The target was an HxlR-type helix-turn-helix domain protein from the Terrabacteria group of bacteria. Its binding site combined a helical surface, a set of strands and a protruding loop, and the binder was an 86-residue miniprotein.

Target sequence: MRRERERVDEMAAWCDTEVVLSVVGGKWKLLILRYLLLGTHRFGELKQALSTVTQRMLTRQLRELEEDGLVSRTVYAEVPPKVEYSLTEVGESLRGIIDQLETWGSWYREQLKNQAGDSQAHEHQADENQTARDGCVSVSAPVIDTPRPND

Starting binder: PYNFDPDELFTDEDLYEWKDDNVDIFQDIIEHADAADAAEAAGLYRRFKRVFRRARKNGNHFSSDDKREMAEILIALREIVKRRQQ

Predicted structure:
């Protein structure tokens, strides 16, 4: 009641980018989500895909993503029990954003290679989606159905 | 009930793969289940670790007795999972 109103008031002071960082910030969470966009994974498959992540770190990241409602952990009562990780509907809504981050990352890497190897490298066109907002730097969100605050 | 050939249920590779895929299942139950299920899971986890230690001393090979004990552990674990989903 009062605590919920205080949360709403507190979040109203945040720019949308701050909300995103509170839910998927850090190195591992977006990478985990990227692999889960390809389909359901077992823990060992995720650990192998993320090669340098430790078991303890991956366990913690998955628990946080589950708590934030982006990842579903399913335990199948078979012998032996099987645990699988998949995206929730909320996690799936990040597909377009993650795809655009991948596209931008690929483009950015190419720009750096061209500038380092060729002084006549093609100049990057300004990205009109970068805008500043009240006390935060934000980028206009790609077209997606529901940018989500933390539940 | 558990009258089975343990070598037909699990290869050594099956057990190591299961361990790698299910690193958190015992601890998750110990932390979040009711007291009875948490205590049972803690006991199963201690037995699980002991069986794996024996296999490591035996060239990473599980004896038939160890595979039978592992099957009993995993069946009991499945029963805890079933109870918690109801």
């Amino acid at each position: 009641m009062r605590r919920e109103r205080e949360r709403v008031d507190e979040m109203a002071a945040w720019c949308d980018t701050e909300v995103v960082l509170s839910v998927v910030g850090g190195k591992w969470k977006l990478l985990i989500l990227r692999y889960l966009l390809l389909g359901t994974h077992r823990f060992g498959e995720l650990k192998q895909a993320l090669s340098t992540v430790t078991q303890r770190m991956l366990t913690r990241q998955l628990r946080e993503l589950e708590e934030d409602g982006l990842v579903s952990r399913t335990v199948y009562a078979e012998v032996p029990p099987k645990v699988e990780y998949s995206l929730t509907e909320v996690g799936e809504s990040l597909r377009g954003i993650i795809d655009q981050l991948e596209t931008w990352g690929s483009w950015y890497r190419e720009q750096l290679k061209n500038q380092a190897g060729d002084s006549q490298a093609h100049e990057h066109q300004a990205d009109e989606n970068q805008t500043a907002r009240d006390g935060c730097v934000s980028v206009s969100a790609p077209v997606i159905d529901t940018p989500r605050p933390n539940d | 009930p558990y009258n089975f050939d343990p070598d037909e249920l699990f290869t050594d590779e099956d057990l190591y793969e299961w361990k790698d895929d299910n690193v958190d299942i015992f601890q998750d139950i110990i932390e979040h289940a009711d007291a009875a299920d948490a205590a049972e899971a803690a006991g199963l986890y201690r037995r699980f670790k002991r069986v794996f230690r024996r296999a490591r001393k035996n060239g990473n090979h599980f004896s038939s007795d160890d595979k039978r004990e592992m099957a009993e552990i995993l069946i009991a674990l499945r029963e805890i999972v079933k109870r918690r989903q109801q």

All structures and binding outcomes here were computed from models of the complex, and none was measured.

At the start, the binder's first helix lay across target R42, F43, Q55, T59, R63 and R73, while its third helix met the stretch from target V75 to P81. Each variant was built on the working design, the best so far, and compared with it.

The first variant, H32→R/V81→I, improved predicted binding and became the working design. In the binder's third helix, isoleucine kept valine's contacts with target V75 and A77 and also reached target P81, extending a nonpolar patch. In the first helix, H32 had made no steady contact, and its replacement put a positive charge near target R63. The isoleucine looked the likelier source of the gain, though this variant could not separate the edits.

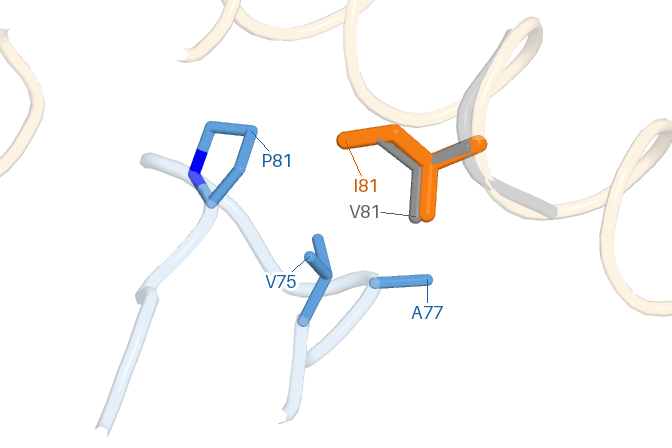
V81→I beside target V75, A77 and P81, with the old side chain gray, the new one orange and target residues blue. Dashes in these pictures mark polar contacts in a single prediction; the text goes by what most predictions agree on, which may be fewer bonds.

W18→F/D28→Q/L74→T kept modelled binding about steady and was not retained. Phenylalanine still touched target P80 but lost tryptophan's packing and backbone hydrogen bond at target P81. Glutamine traded a salt bridge with target R73 for packing against that residue and T59, while threonine preserved leucine's contacts with both prolines. New contacts from binder D20 may have offset the losses.

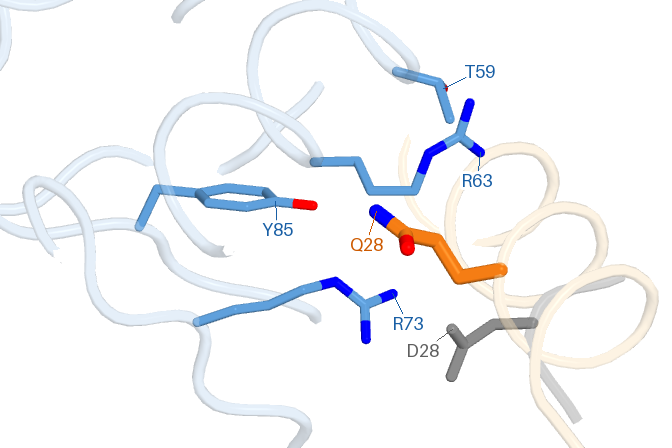
D28→Q with target T59, R63, R73 and Y85.

With D24→E on the binder, predicted affinity increased, and the edit was carried forward. Aspartate in this first-helix position had touched target T59 and paired with R63. Glutamate, longer by a methylene group, instead formed a salt bridge with target R73, hydrogen-bonded to Y85 and packed against F43 and V83. The extra reach apparently let the same charge find better partners, even though binder W18 and N22 lost hydrogen bonds to the target backbone.

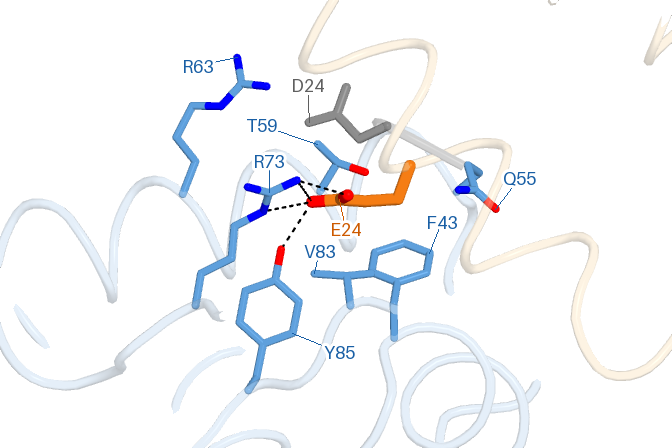
D24→E among target F43, T59, R63, R73, V83 and Y85.

L9→Q/W18→R/R78→Q strengthened predicted binding, and all three edits entered the working design. Binder R18 packed against target R42, P80 and K82, as tryptophan had, and added a salt bridge to target E78 and a hydrogen bond to the P80 backbone. These plausibly outweighed its closeness to the positive charges of target R42 and K82. Binder Q78 gave up packing on target E78 but hydrogen-bonded to the A77 backbone. Loop position 9 made no steady contact before or after. No edit was tested alone, so the credit remained shared.

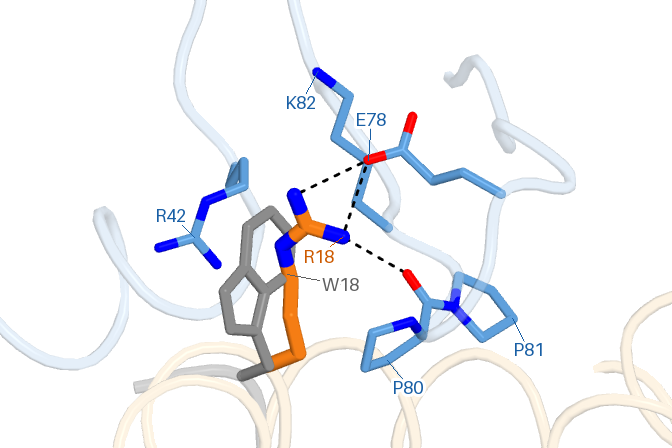
W18→R with target R42, E78, P80, P81 and K82.

The result for D20→E was essentially unchanged predicted binding, so aspartate stayed. Both acids packed against target F43 and K47 and hydrogen-bonded through their backbone to Q55. Glutamate added packing on target Q55 but lost the salt bridge to K47, apparently an even trade.

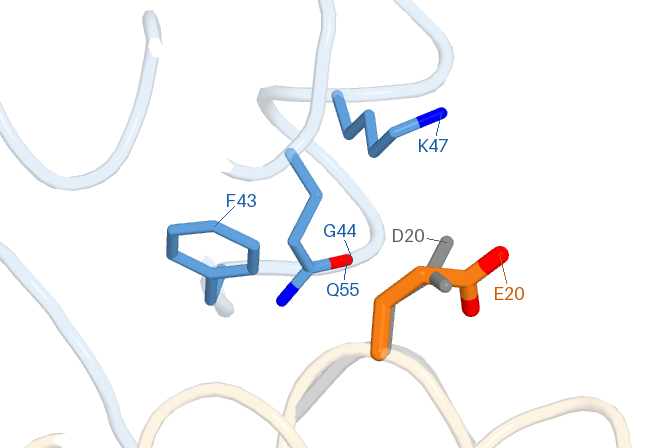
D20→E near target F43, G44, K47 and Q55.

Q78→N also held modelled binding level and was set aside. The shorter amide kept the hydrogen bond to the backbone of target A77 and added one to that of E78, but no longer packed on V79. Binder I75 lost touch with target V79 too, at no evident net cost.

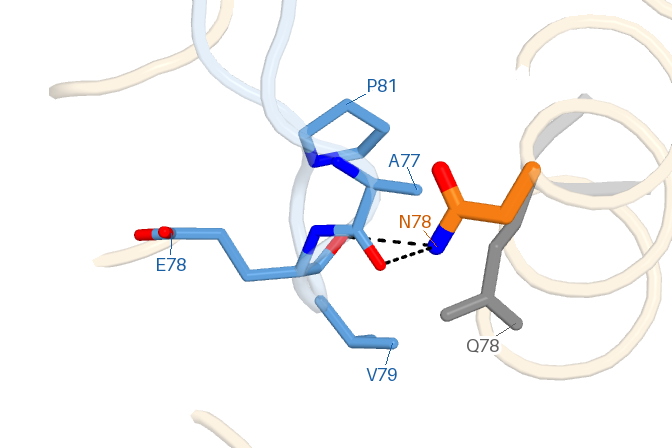
Q78→N beside target A77, E78, V79 and P81.

For N22→K/E31→Y, predicted affinity fell far below that of the working design. Binder N22 had only grazed target P80 and P81, whereas lysine packed on both and hydrogen-bonded to the P81 backbone. Tyrosine, however, replaced the salt bridge to target R63 with packing alone. Binder R18 also lost its bonds to target E78 and P80, and binder E17 its backbone hydrogen bond to R42. The new contacts seemed poor compensation for this disrupted polar network.

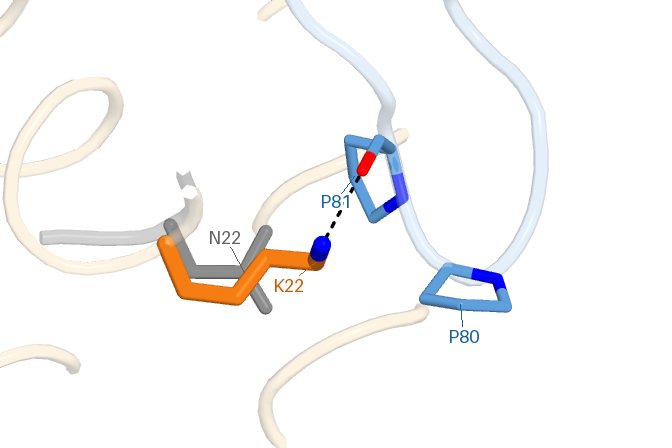
N22→K beside target P80 and P81.

D14→K/N22→R/I75→F weakened predicted binding. Position 14 remained at the fringe of target P80, arginine packed on P80 and P81, and phenylalanine touched target V79 as isoleucine had. Meanwhile binder E17 lost its salt bridge and hydrogen bond to target R42, and binder R18 its packing there. A long basic residue at 22 had again coincided with a disturbance at R42, and added positive charge may suit this basic surface poorly, though neither variant isolated it.

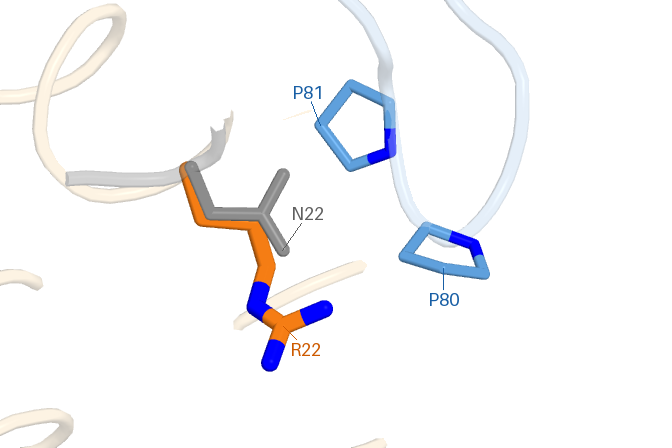
N22→R beside target P80 and P81.

F10→I made little difference to predicted binding, and phenylalanine was kept. Its ring, on a binder loop, had packed against target V79 and P80, while isoleucine scarcely reached V79. That packing therefore seemed to contribute little.

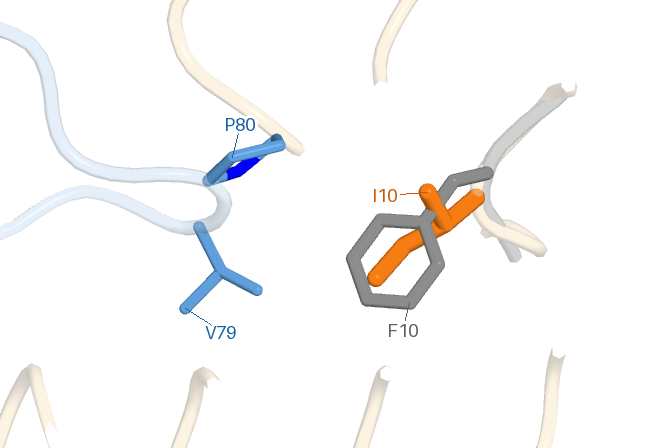
F10→I near target V79 and P80.

D20→Q/I25→Y sharply lowered predicted binding. The complex could not be modelled with confidence, so no new contacts could be assigned. Glutamine removed the charge that had paired with target K47, and tyrosine put a large ring where isoleucine had nestled among target V75, P81, K82 and V83. Since D20→E had lost that salt bridge harmlessly, crowding at position 25 was a plausible but unproven cause.

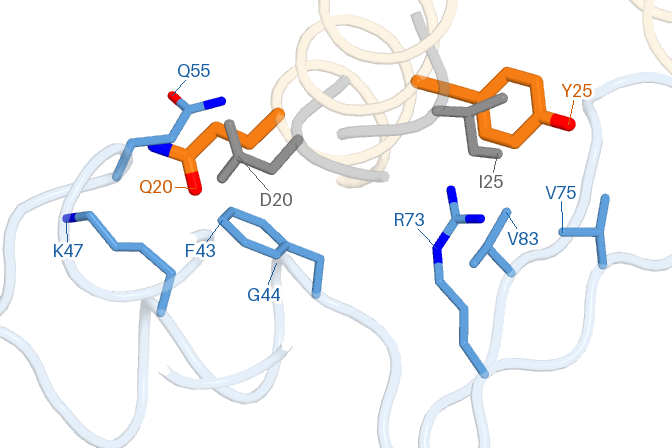
D20→Q/I25→Y with target F43, K47, Q55, R73, V75 and V83.

With R18→V/D20→R, modelled affinity dropped steeply. Valine kept only the packing on target P80, giving up arginine's salt bridge to target E78 and its backbone hydrogen bond. At position 20, arginine reversed the charge that had complemented target K47 and merely brushed F43, G44 and Q55. Binder E17 also lost its bonds to target R42. Either edit could have driven the decline.

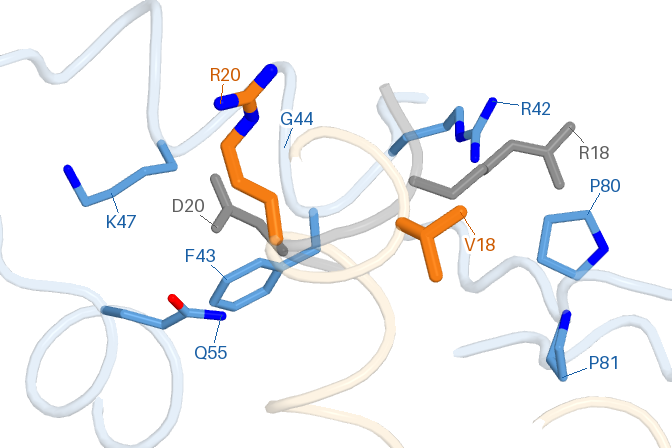
R18→V/D20→R with target R42, F43, K47, Q55, P80 and P81.

F10→Y/E17→D/L77→K greatly weakened predicted binding. Each new side chain kept its predecessor's contacts: tyrosine with target V79 and P80, aspartate with R42, and lysine with P81. Binder L74 shifted from target P81 toward V79, which binder I75 no longer touched. These small changes did not explain so large a loss, although placing a charged lysine against a nonpolar proline may have been costly.

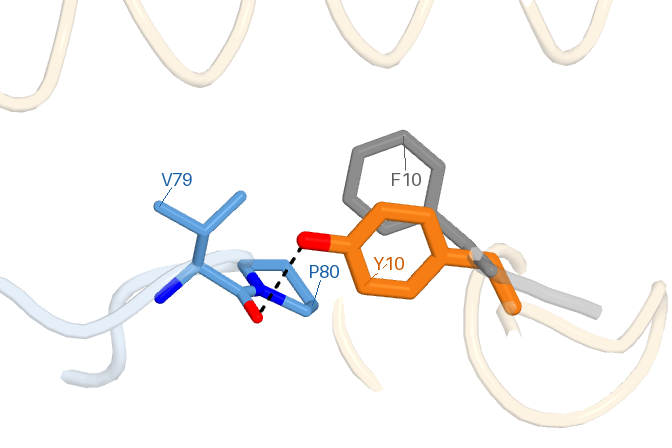
F10→Y beside target V79 and P80.

The outcome of E24→Y/D28→S/K82→Q was poorer predicted binding. Tyrosine packed on target F43, T59 and V83 and hydrogen-bonded to R73 and Y85, and serine also hydrogen-bonded to R73. That arginine was thus left without either of its salt bridges, suggesting that neutral partners served it less well. Binder Q82 drew back from target A77, and binder R18 lost its pairing with target E78, so other causes were possible.

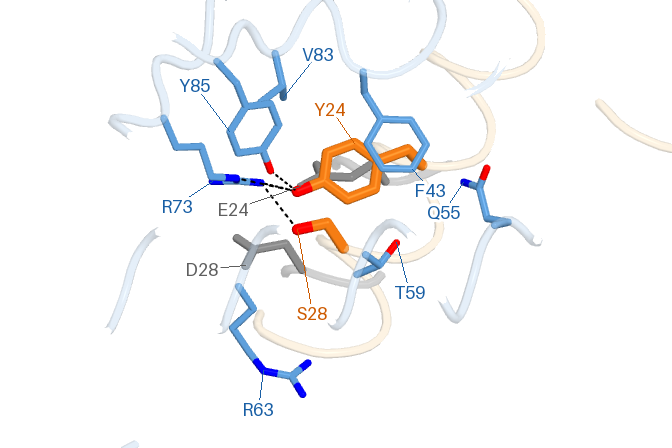
E24→Y/D28→S with target F43, T59, R73, V83 and Y85.

E24→Q/I81→V lowered modelled binding. Glutamine, nearly the shape of glutamate, still touched target F43 and hydrogen-bonded to Y85, but it lost contact with V83 and offered R73 a hydrogen bond in place of a salt bridge. Valine again fell short of target P81. Both edits removed contacts that had accompanied earlier gains, and their shares of the loss were unknown.

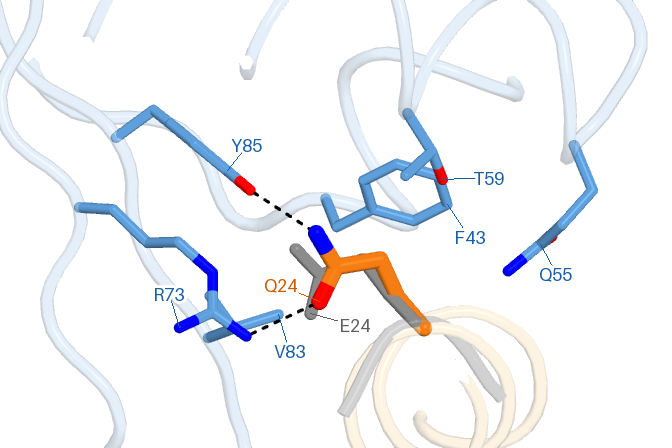
E24→Q with target F43, R73, V83 and Y85.

With the reversion R32→H, predicted affinity roughly matched that of the working design, which kept its arginine. Histidine packed on target R63, whereas arginine had simply held a like charge near R63 and R73. This indifference supported the inference that V81→I had supplied the first variant's gain.

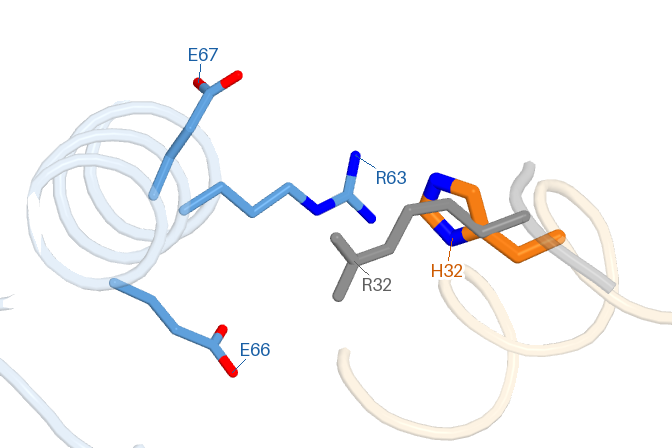
R32→H near target R63, E66 and E67.

Q78→S left predicted binding about where it was and was not adopted. Serine lost the packing on target V79 but still touched A77 and hydrogen-bonded to its backbone. Glutamine, asparagine and serine all made that bond, so length appeared to matter little here.

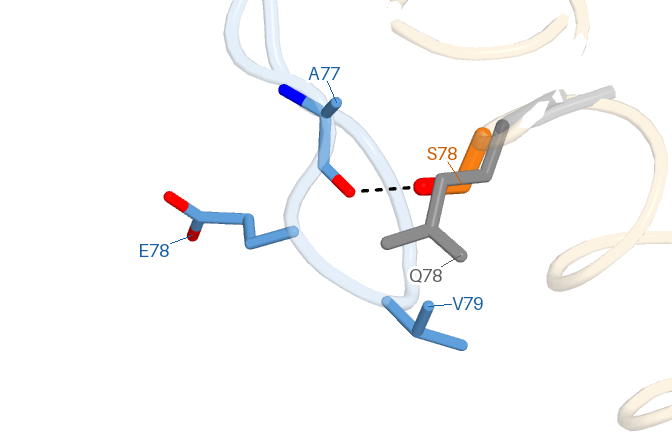
Q78→S beside target A77, E78 and V79.

D14→V brought no clear change in predicted binding, and aspartate remained. Valine packed on target P80, which aspartate had hardly reached, while binder R18 lost its packing on target R42. A little more nonpolar contact at this edge apparently offered no net benefit.

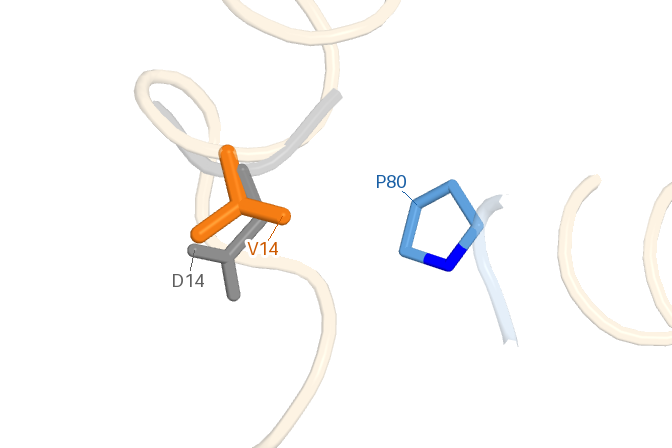
D14→V beside target P80.

The best design overall was therefore the fourth variant, carrying L9→Q/W18→R/D24→E/H32→R/R78→Q/V81→I. Its interface was modelled with confidence, and its predicted binding was far better than that of the starting binder.

Final binder: PYNFDPDEQFTDEDLYERKDDNVEIFQDIIERADAADAAEAAGLYRRFKRVFRRARKNGNHFSSDDKREMAEILIALQEIIKRRQQ

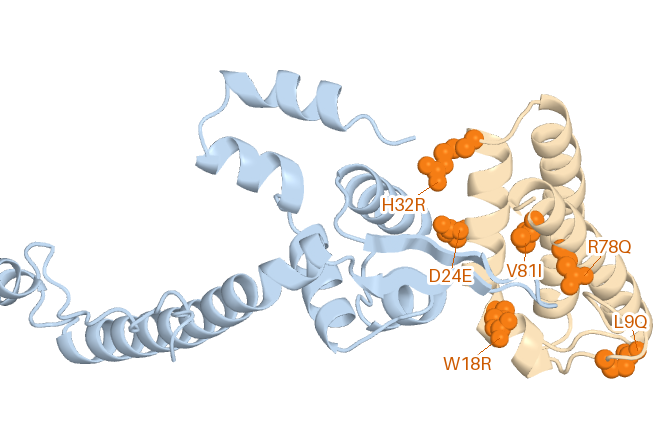
The final complex, with the target pale blue, the binder pale orange and side chains that differ from the start shown as orange spheres.

The predictions favored a binder that met this target's basic residues with acids along the first helix: binder E17 and D21 at target R42, D20 at K47, E24 and D28 at R73, and E31 at R63. The clearest preference was for glutamate at binder position 24, long enough to reach target R73 and Y85. Arginine at position 18 supplied the opposite pairing, with target E78. Against the nonpolar surface around target V75 to P81, the models favored aliphatic side chains, notably binder I25, L77 and I81, with a neutral hydrogen-bonding residue at 78. Binder positions 10, 14 and 32 tolerated the single edits tried. The changes to avoid, all inferred from combined edits, were neutralizing the acids at 24 or 31, shrinking 18 to valine, enlarging 25 to tyrosine, and adding positive charge at 20, 22 or 77.